Antibody Fv variants against the flagellar protein FlbD

The target was FlbD, a flagellar protein from Actinomycetes; the sequence used may be a single domain of it.

Target sequence: MILVTRLNGPAFALNPDLVERADCTPDTVITLVDGTKYVIAESVPEFIELVRTYRASLISAAQRMEPTPEPVFDDDPDSDSADVTNVVPLHRKER

The site combined one face of a helix, bearing both acidic and nonpolar side chains, with neighboring strands and loops. The binder was an antibody Fv, made of heavy-chain (HC) and light-chain (LC) variable domains.

Starting design: VH: QVQLQQSGPRLVRPSQTLSLTCAISGDSISSPYRRWSWIRQSPSRGLEWLGRTMVGFIVVNYYAVSVKSRITVNPDTSRNQFTLQLNSVTPEDTALYYCARGDRTSSSYGALDYWGQGTLVTVSS VL: QSALTQPASVSGSPGQSITISCTGTSSDVGGLYGLSWYQQHPDKAPKVLLYDVSKRASGVSSRFSGSKSGNTASLTISGLQAEDQADYHCSSLASSHSLVFGGGTKLTVL

The predicted pose of the binder on its target:
């Protein structure tokens, strides 16, 4: 989420992954993928830099996360627990 | 606490370049939610915003139309400071110059919440 | 010729209320986006009083209030005090993304 300001309104959190385009007319108009439009106070170059900084900060944060402890497998290999199935040996079948 | 400390020469000859520095303490110049501005003040023109820099991964600058052909604002992230360069000055550029911070996390439009102490620059022969 | 027009001076007596206007005279500033007010005492840098039309900066007395109607914003100072004698400047973000200041208003407390 990034912080942007409505022209004539308060700041709000925007999900930049939903943005289709930004236009300058001379106001900055953000068009979302569903066609929703916002007029914002930031210039187009400023908006681009907000998105860039947000995405860079996510990558930096992910690189600092410690490795997850080894997954704990249930003693029932067919368990539907939420985190057991991503790389599950339980659904491997050797003939 | 945020402080803006200005430095630079106070006398500049016509046609030369006016150069001022604003050093920032208590905050980082590198933020997409900060705007770092130069403003000048004279009896004939009042307060006049000259330009700003925003320092993310790249630098985004905006300049006032009245000075756009002569102005450069340069951030220096390693020294946590930013400079004003105004080329080809005339006596009309004599003014009290300020640097200022706009913080969009406190104010939606980045109102100028911290100001430098001001530097009176005289342009004369 | 600032695009934000303020009266050159305003005066009032202690205890009175006064209002300083700021009018956007062009389409570039007529929206008064991010309209802010700054107080400046002699030989000092400006200090933000109000931002986003009516929000007070930290430490600013509730005697200071702001409003906007159409292309005109107003700063109202109630219960006028001697220390309110200063210059007052409005500012707005233009649709060109430039910051614009008004010409300033000198407030005299009689």
């Amino acid at each position: 989420m990034i912080l942007v300001t409505r022209l004539n309104g308060p700041a709000f959190a925007l999900n930049p992954d939903l943005v289709e385009r930004a236009d300058c007319t001379p106001d900055t108009v953000i068009t979302l993928v569903d066609g929703t439009k916002y007029v914002i106070a930031e210039s187009v170059p400023e908006f681009i830099e907000l998105v860039r900084t947000y995405r860079a900060s996510l990558i930096s944060a992910a690189q600092r996360m410690e490795p997850t402890p080894e997954p704990v497998f249930d003693d029932d290999p067919d368990s539907d627990s939420a985190d057991v199935t991503n790389v599950v040996p339980l659904h491997r079948k050797e003939r | 606490q945020v402080q803006l400390q200005q430095s630079g020469p106070r006398l500049v000859r016509p046609s030369q370049t006016l150069s001022l520095t604003c050093a920032i303490s208590g905050d980082s110049i590198s933020s997409p939610y900060r705007r770092w501005s130069w403003i000048r003040q004279s009896p004939s023109r009042g307060l006049e915003w000259l330009g700003r820099t925003m320092v993310g991964f790249i630098v985004v600058n905006y300049y006032a139309v009245s000075v756009k052909s002569r102005i450069t604002v340069n951030p220096d992230t390693s020294r946590n400071q930013f400079t004003l360069q105004l080329n080809s000055v005339t006596p009309e550029d004599t003014a009290l110059y300020y640097c200022a911070r706009g913080d969009r996390t406190s104010s939606s439009y980045g109102a100028l919440d911290y100001w430098g102490q001001g530097t009176l620059v005289t342009v004369s022969s | 010729q600032s695009a934000l027009t303020q009266p050159a001076s305003v005066s009032g007596s202690p205890g009175q209320s006064i209002t300083i206007s700021c009018t956007g005279t062009s389409s570039d500033v007529g929206g008064l986006y991010g309209l802010s007010w700054y107080q400046q005492h002699p030989d000092k840098a400006p200090k933000v009083l109000l931002y986003d039309v009516s929000k007070r900066a930290s430490g600013v007395s509730s005697r200071f209030s702001g409003s906007k109607s159409g292309n005109t914003a107003s700063l109202t100072i109630s219960g006028l005090q001697a220390e309110d004698q200063a210059d007052y400047h409005c500012s707005s973000l233009a649709s060109s993304h430039s910051l614009v200041f008004g010409g300033g208003t000198k407030l005299t407390v009689l």

Numbering is sequential along each chain, and binder residues carry the prefix HC or LC. On the target, the helical face ran from P45 to A56, and the site also included strand residue L3, the loop from T5 to A11, and the stretches around D27 and E42. All structures, and all judgments of whether a swap strengthened, weakened or preserved binding, were computed rather than measured. Each mutant was made from the running best and compared with it.

Mutant 1. HC P32V replaced a CDR-H1 proline that lay against target L50 and T53. On this prediction, the swap would make binding stronger, and it was carried forward. The valine kept both contacts and also reached target E49. A small branched side chain may have fitted this helical surface better, or removing the proline may have relaxed the loop backbone.

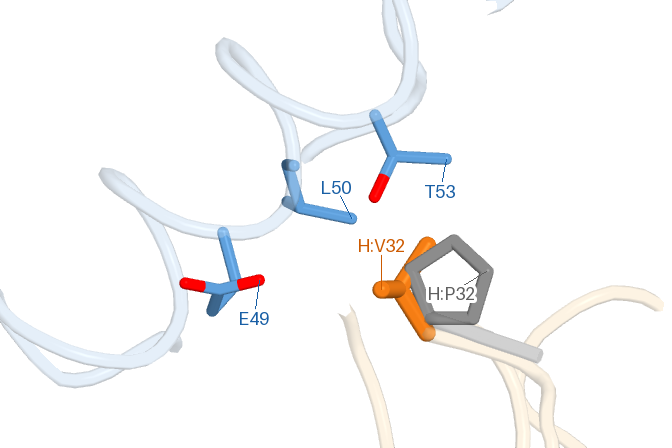
HC P32V beside target E49, L50 and T53, with the old side chain in gray, the new one in orange and target residues in blue. In every panel, a dashed line is a polar contact in that particular model; the description keeps to bonds found in a majority of the models.

Mutant 2. HC V60I+G110N changed a CDR-H2 valine that touched target P45 in the running best and a CDR-H3 glycine with no persistent target contact. The computed reading was a probable gain in affinity, and both swaps were kept. The isoleucine spanned target P45, E46 and E49, while the asparagine found no stable partner. Elsewhere, HC I58 lost its packing against target E49, and HC S108 and HC Y109 lost hydrogen bonds to target T5 and R6, respectively. Fuller coverage of the helix may have outweighed these losses, although neither swap was tested alone.

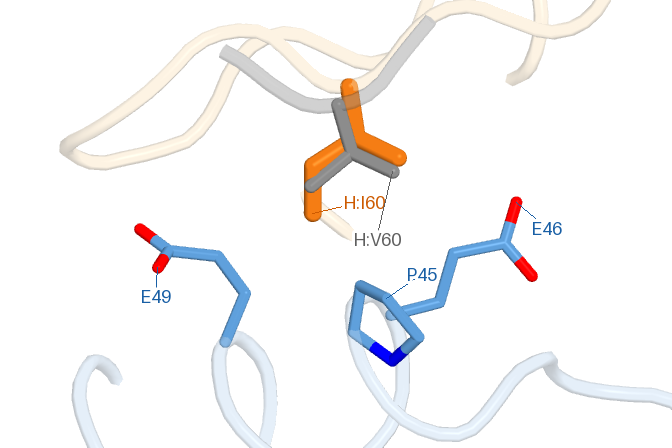
HC V60I with target P45, E46 and E49.

Mutant 3. HC Y33I+I58R replaced a CDR-H1 tyrosine that hydrogen-bonded to the backbone of target L3 and rested against L3 and L50, together with a CDR-H2 isoleucine whose backbone bonded to target E49. One would expect this mutant to bind far more weakly than the running best, and it was discarded. It could not be placed reliably on the target. Isoleucine lacks the ring and hydroxyl with which the tyrosine bridged strand and helix, a plausible cause, but the new arginine may also have contributed.

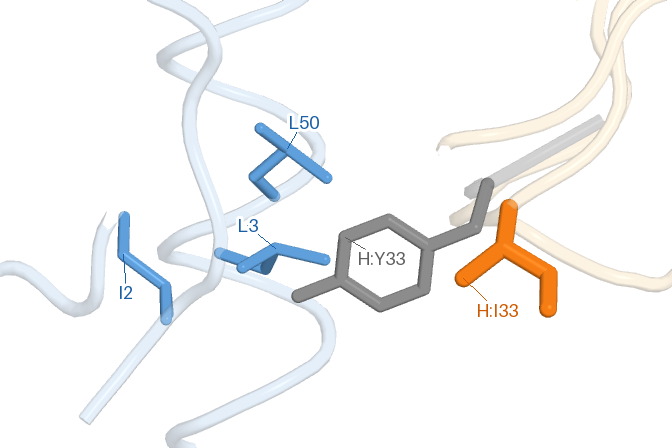
HC Y33I, overlaid on the earlier design's pose, with target I2, L3 and L50.

Mutant 4. LC Y33N+L93F changed a CDR-L1 tyrosine lying against target L7 and N8 and a CDR-L3 leucine touching target A41. Applied to the running best, the pair was predicted to be roughly binding-neutral, and it was not kept. The asparagine still touched target L7 and hydrogen-bonded to N8, while the phenylalanine met L7 instead of A41. The mutant appeared to trade one set of contacts for another of similar worth.

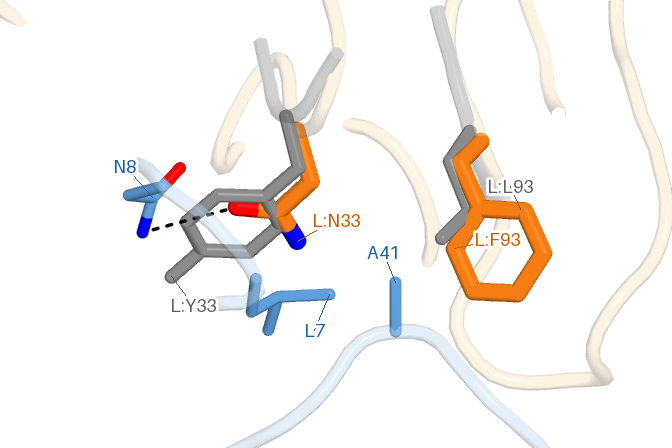
LC Y33N+L93F with target L7, N8 and A41.

Mutant 5. HC S107I + LC K55I replaced a CDR-H3 serine with no lasting target contact and a CDR-L2 lysine that only grazed target P10. As modelled, the swaps would leave binding about the same, so the running best stood. Neither isoleucine engaged the target steadily. Contacts appeared elsewhere, from HC F57 to target E49, HC R104 to target A11 and HC Y109 to target E42, without evident benefit. Both swapped positions were probably too peripheral for added nonpolar bulk to be buried against the target.

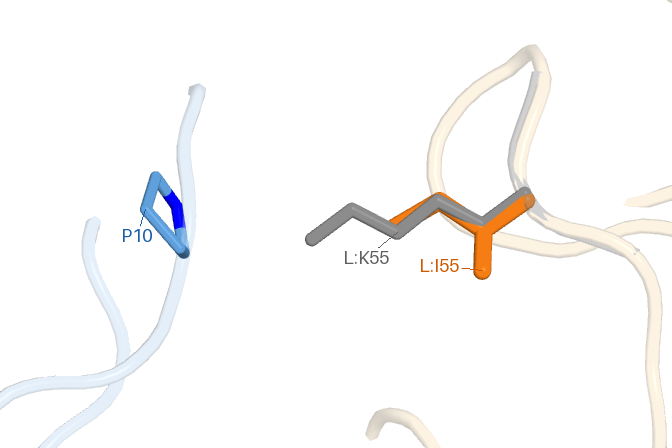
LC K55I with target P10.

Mutant 6. HC R52I+R104Y changed arginines in CDR-H2 and CDR-H3 that formed salt bridges with target E46 and E42, respectively. The prediction pointed to a large loss in affinity, and the pair was dropped. No dependable bound arrangement emerged. Removing positive charge opposite these glutamates was the likely cause, though this mutant could not apportion the loss between the swaps.

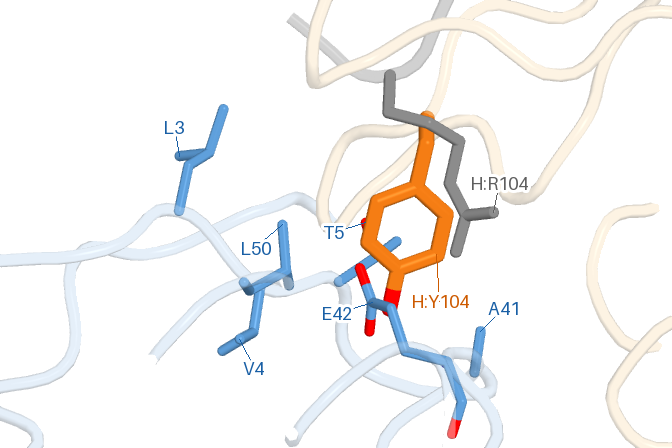
HC R104Y, overlaid on the earlier design's pose, with target L3, V4, T5, A41, E42 and L50.

Mutant 7. HC R52G changed, on its own, the CDR-H2 arginine paired with target E46. Compared with the running best, this mutant was expected to bind much more weakly, and it was set aside. Its position on the target was again uncertain. The single swap showed that the predicted interface depended on this arginine, most likely through its salt bridge, although glycine could also have loosened the local backbone.

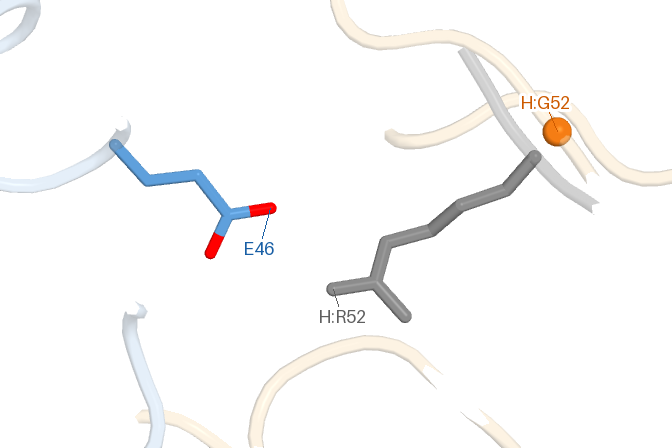
HC R52G, overlaid on the earlier design's pose, with target E46.

Mutant 8. HC Y109A + LC H97T replaced a CDR-H3 tyrosine touching target A41 and a CDR-L3 histidine that hydrogen-bonded to the backbone of target A41 and leaned on S43. Applied to the running best, the swaps were predicted to favor binding, and both were carried forward. The alanine only brushed target T5 and A41, and the threonine scarcely reached target S43. These sparser contacts did not explain the gain. Smaller side chains may have relieved crowding, but neither swap was isolated.

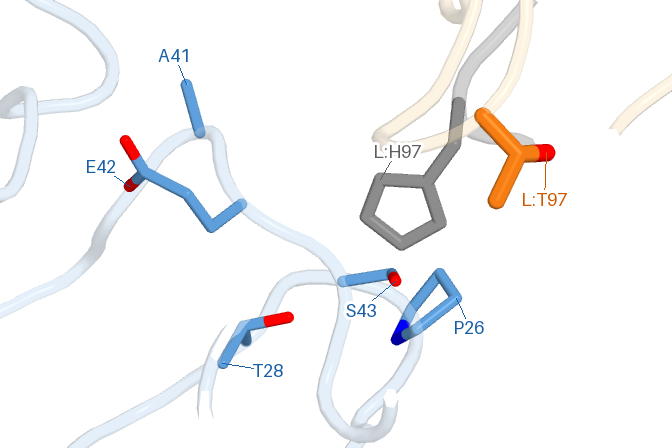
LC H97T with target P26, T28, A41, E42 and S43.

Mutant 9. HC Y33I+F57M changed the tyrosine bridging target L3 and L50, and a CDR-H2 phenylalanine that covered target R52, T53 and A56 while its backbone bonded to E49. On this prediction, the pair would make binding far weaker, and it was not retained. The modelled complex was too uncertain to assign new contacts. The recurrence of HC Y33I from mutant 3 cast suspicion on loss of the tyrosine, although a flexible methionine might also cover the helix less well than a flat ring.

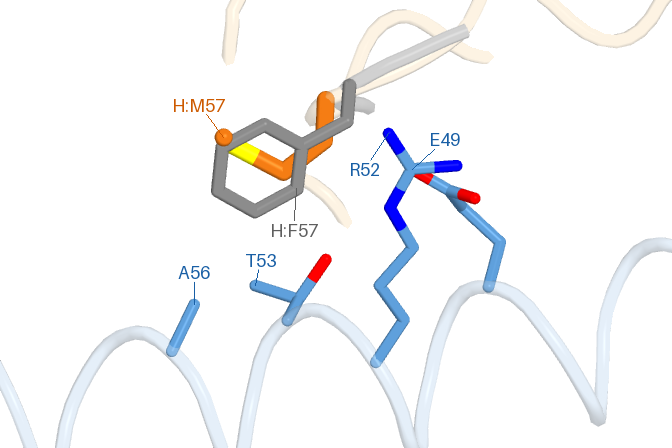
HC F57M, overlaid on the earlier design's pose, with target E49, R52, T53 and A56.

Mutant 10. HC V32I+T105A replaced the valine against target L50 and T53 and a CDR-H3 threonine in marginal contact with target L3. The computed reading was a probable large drop in affinity, leaving the running best in place. Both new residues kept the same contacts, and HC R104 gained packing against target E42, so the contacts offered no explanation. The isoleucine may have been too large for its space, or the threonine may have helped shape CDR-H3.

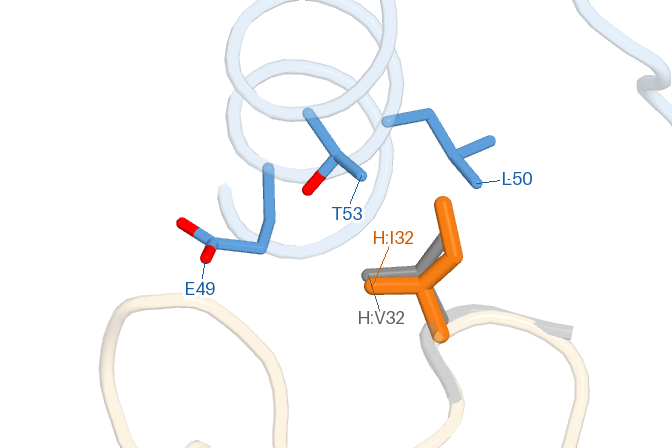
HC V32I with target E49, L50 and T53.

Mutant 11. HC G102I + LC Y33K changed a CDR-H3 glycine with no stable target contact and the tyrosine lying against target L7 and N8. One would expect this mutant to bind more tightly than the running best, which it replaced. The lysine stayed against target L7 and formed a salt bridge with D27, whereas the isoleucine had no steady partner on the target. HC N110 now hydrogen-bonded to the backbone of target R6 and L7, and HC R35 gained packing against target E46. Lysine plausibly suited this spot by offering a hydrocarbon stem to the leucine and a charge to the aspartate. The isoleucine may also have helped by stiffening CDR-H3.

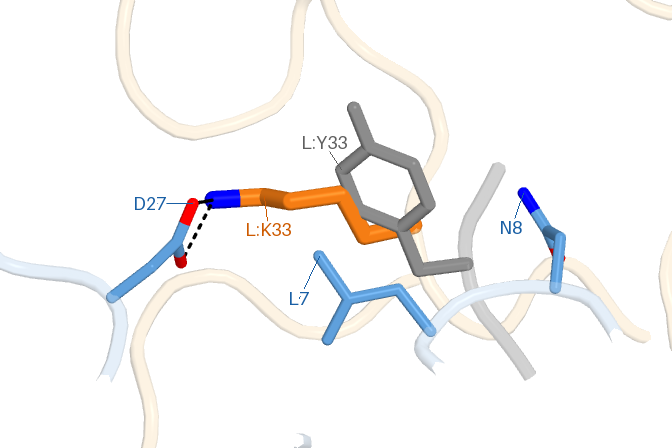
LC Y33K with target L7, N8 and D27.

Mutant 12. HC R35H + LC G34F replaced a CDR-H1 arginine that lay against target E46 in a salt bridge, and a CDR-L1 glycine whose backbone hydrogen-bonded to target L7 and N8. In the computation, the pair strongly disfavored binding, and it was discarded. The histidine hardly reached target E46. The phenylalanine touched target T5, L7, N8 and A41 and kept the bond to N8, but not that to L7. LC K33 gained contact with target N8, while HC N110 and LC L32 lost their hydrogen bonds to the same loop. The missing salt bridge, displacement of the loop by the bulky ring, or both could have been responsible.

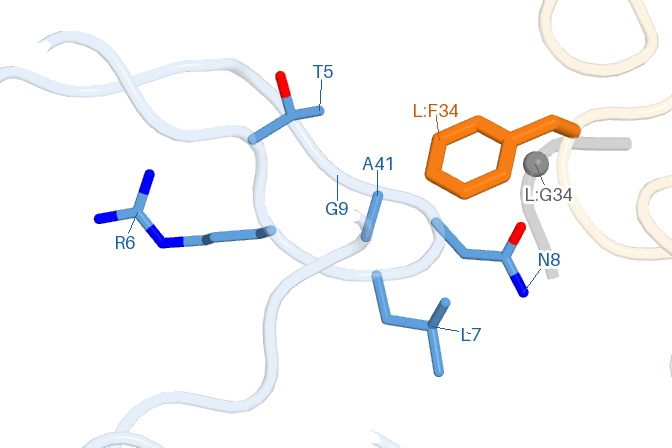
LC G34F with target T5 through G9 and A41.

Mutant 13. HC N110E + LC D52V changed the asparagine bonded to the backbone of target R6 and L7, and a CDR-L2 aspartate that touched target N8 and G9 and bonded to the G9 backbone. As predicted, binding would be weaker with these swaps, and they were not kept. The glutamate rested against target T5 and the valine against N8, without the former hydrogen bonds. Backbone bonds from LC L32, LC G34 and LC L35 to the target loop also disappeared. A glutamate side chain cannot donate hydrogen bonds as asparagine does, which may have unsettled this network.

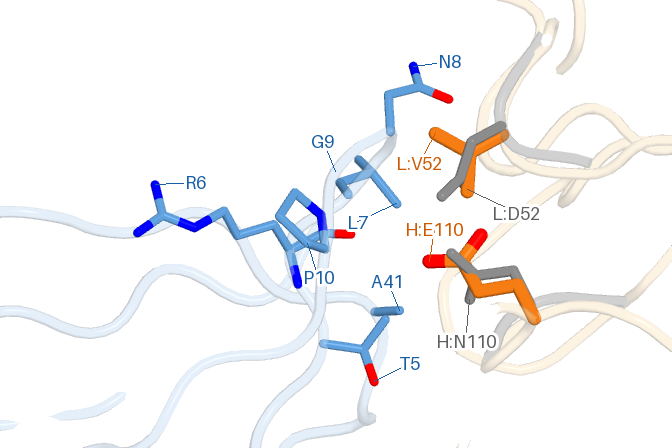
HC N110E + LC D52V with target T5 through P10 and A41.

Mutant 14. HC Y33V+I60P replaced the tyrosine at target L3 and L50 and the isoleucine spanning target P45, E46 and E49. The modelled result was a probable steep loss in affinity, and the running best stood. No trustworthy binding geometry was obtained. Like isoleucine before it, valine could not supply the tyrosine's ring or hydroxyl, while proline may have distorted CDR-H2. Their separate effects remained unresolved.

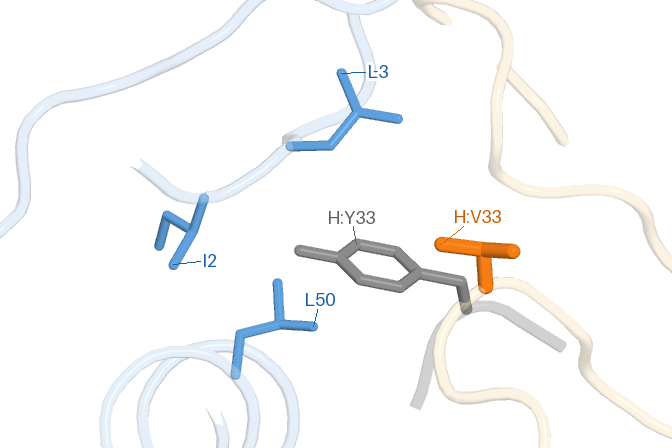
HC Y33V, overlaid on the earlier design's pose, with target I2, L3 and L50.

Mutant 15. LC D52S changed only the aspartate that touched target N8 and G9 and bonded to the G9 backbone. This mutant was expected to bind about as tightly as the running best, and it was not adopted. The serine kept only the contact with target N8, which LC V53 now also touched. The bond to target G9 thus seemed dispensable. This pointed toward HC N110E as the cause in mutant 13, although valine need not behave like serine at LC position 52.

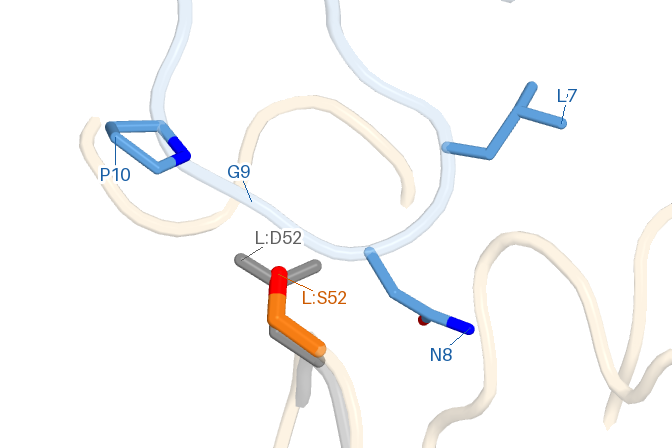
LC D52S with target L7, N8, G9 and P10.

The best design overall was mutant 11, which carried HC P32V+V60I+G102I+Y109A+G110N and LC Y33K+H97T. It was predicted to bind far better than the starting design, and its interface was modelled with confidence.

Final design: VH: QVQLQQSGPRLVRPSQTLSLTCAISGDSISSVYRRWSWIRQSPSRGLEWLGRTMVGFIVINYYAVSVKSRITVNPDTSRNQFTLQLNSVTPEDTALYYCARIDRTSSSANALDYWGQGTLVTVSS VL: QSALTQPASVSGSPGQSITISCTGTSSDVGGLKGLSWYQQHPDKAPKVLLYDVSKRASGVSSRFSGSKSGNTASLTISGLQAEDQADYHCSSLASSTSLVFGGGTKLTVL

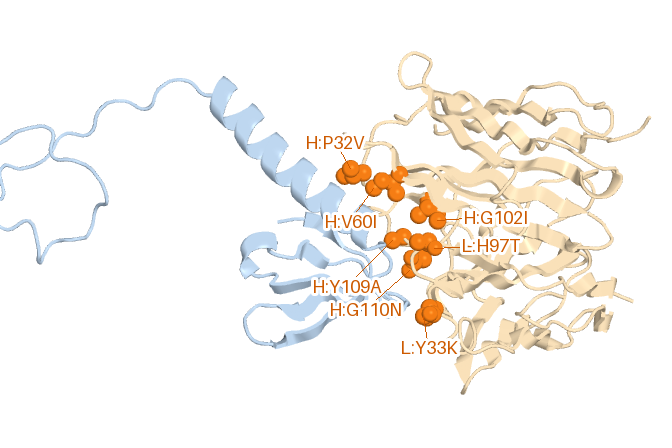
The whole final complex, with the target in pale blue, the binder in pale orange and the side chains that differ from the start as orange spheres.

Taken together, the predictions favored positive charge opposite the target's acidic residues: HC R52 and HC R35 at E46, HC R104 at E42, and LC K33 at D27. Of these, only HC R52 was tested alone. Along the helix they favored fitted nonpolar side chains, with HC V32 at target L50 and T53, HC I60 across target P45, E46 and E49, and HC F57 over target R52, T53 and A56. HC Y33 linked target L3 and L50, and every mutant lacking it fared far worse, though each carried a second swap. At the target loop from R6 to N8, the favored arrangement relied on hydrogen bonds from a neutral amide at HC N110 and from the backbone around the small LC G34. Smaller residues at HC 109 and LC 97 were favored as a pair.

The predictions argued against removing the arginines and, from paired swaps only, against aliphatic replacements for HC Y33, proline at HC 60, bulk at LC 34, an acid at HC 110, and the combination HC V32I+T105A. Extra nonpolar bulk at the periphery brought no predicted benefit.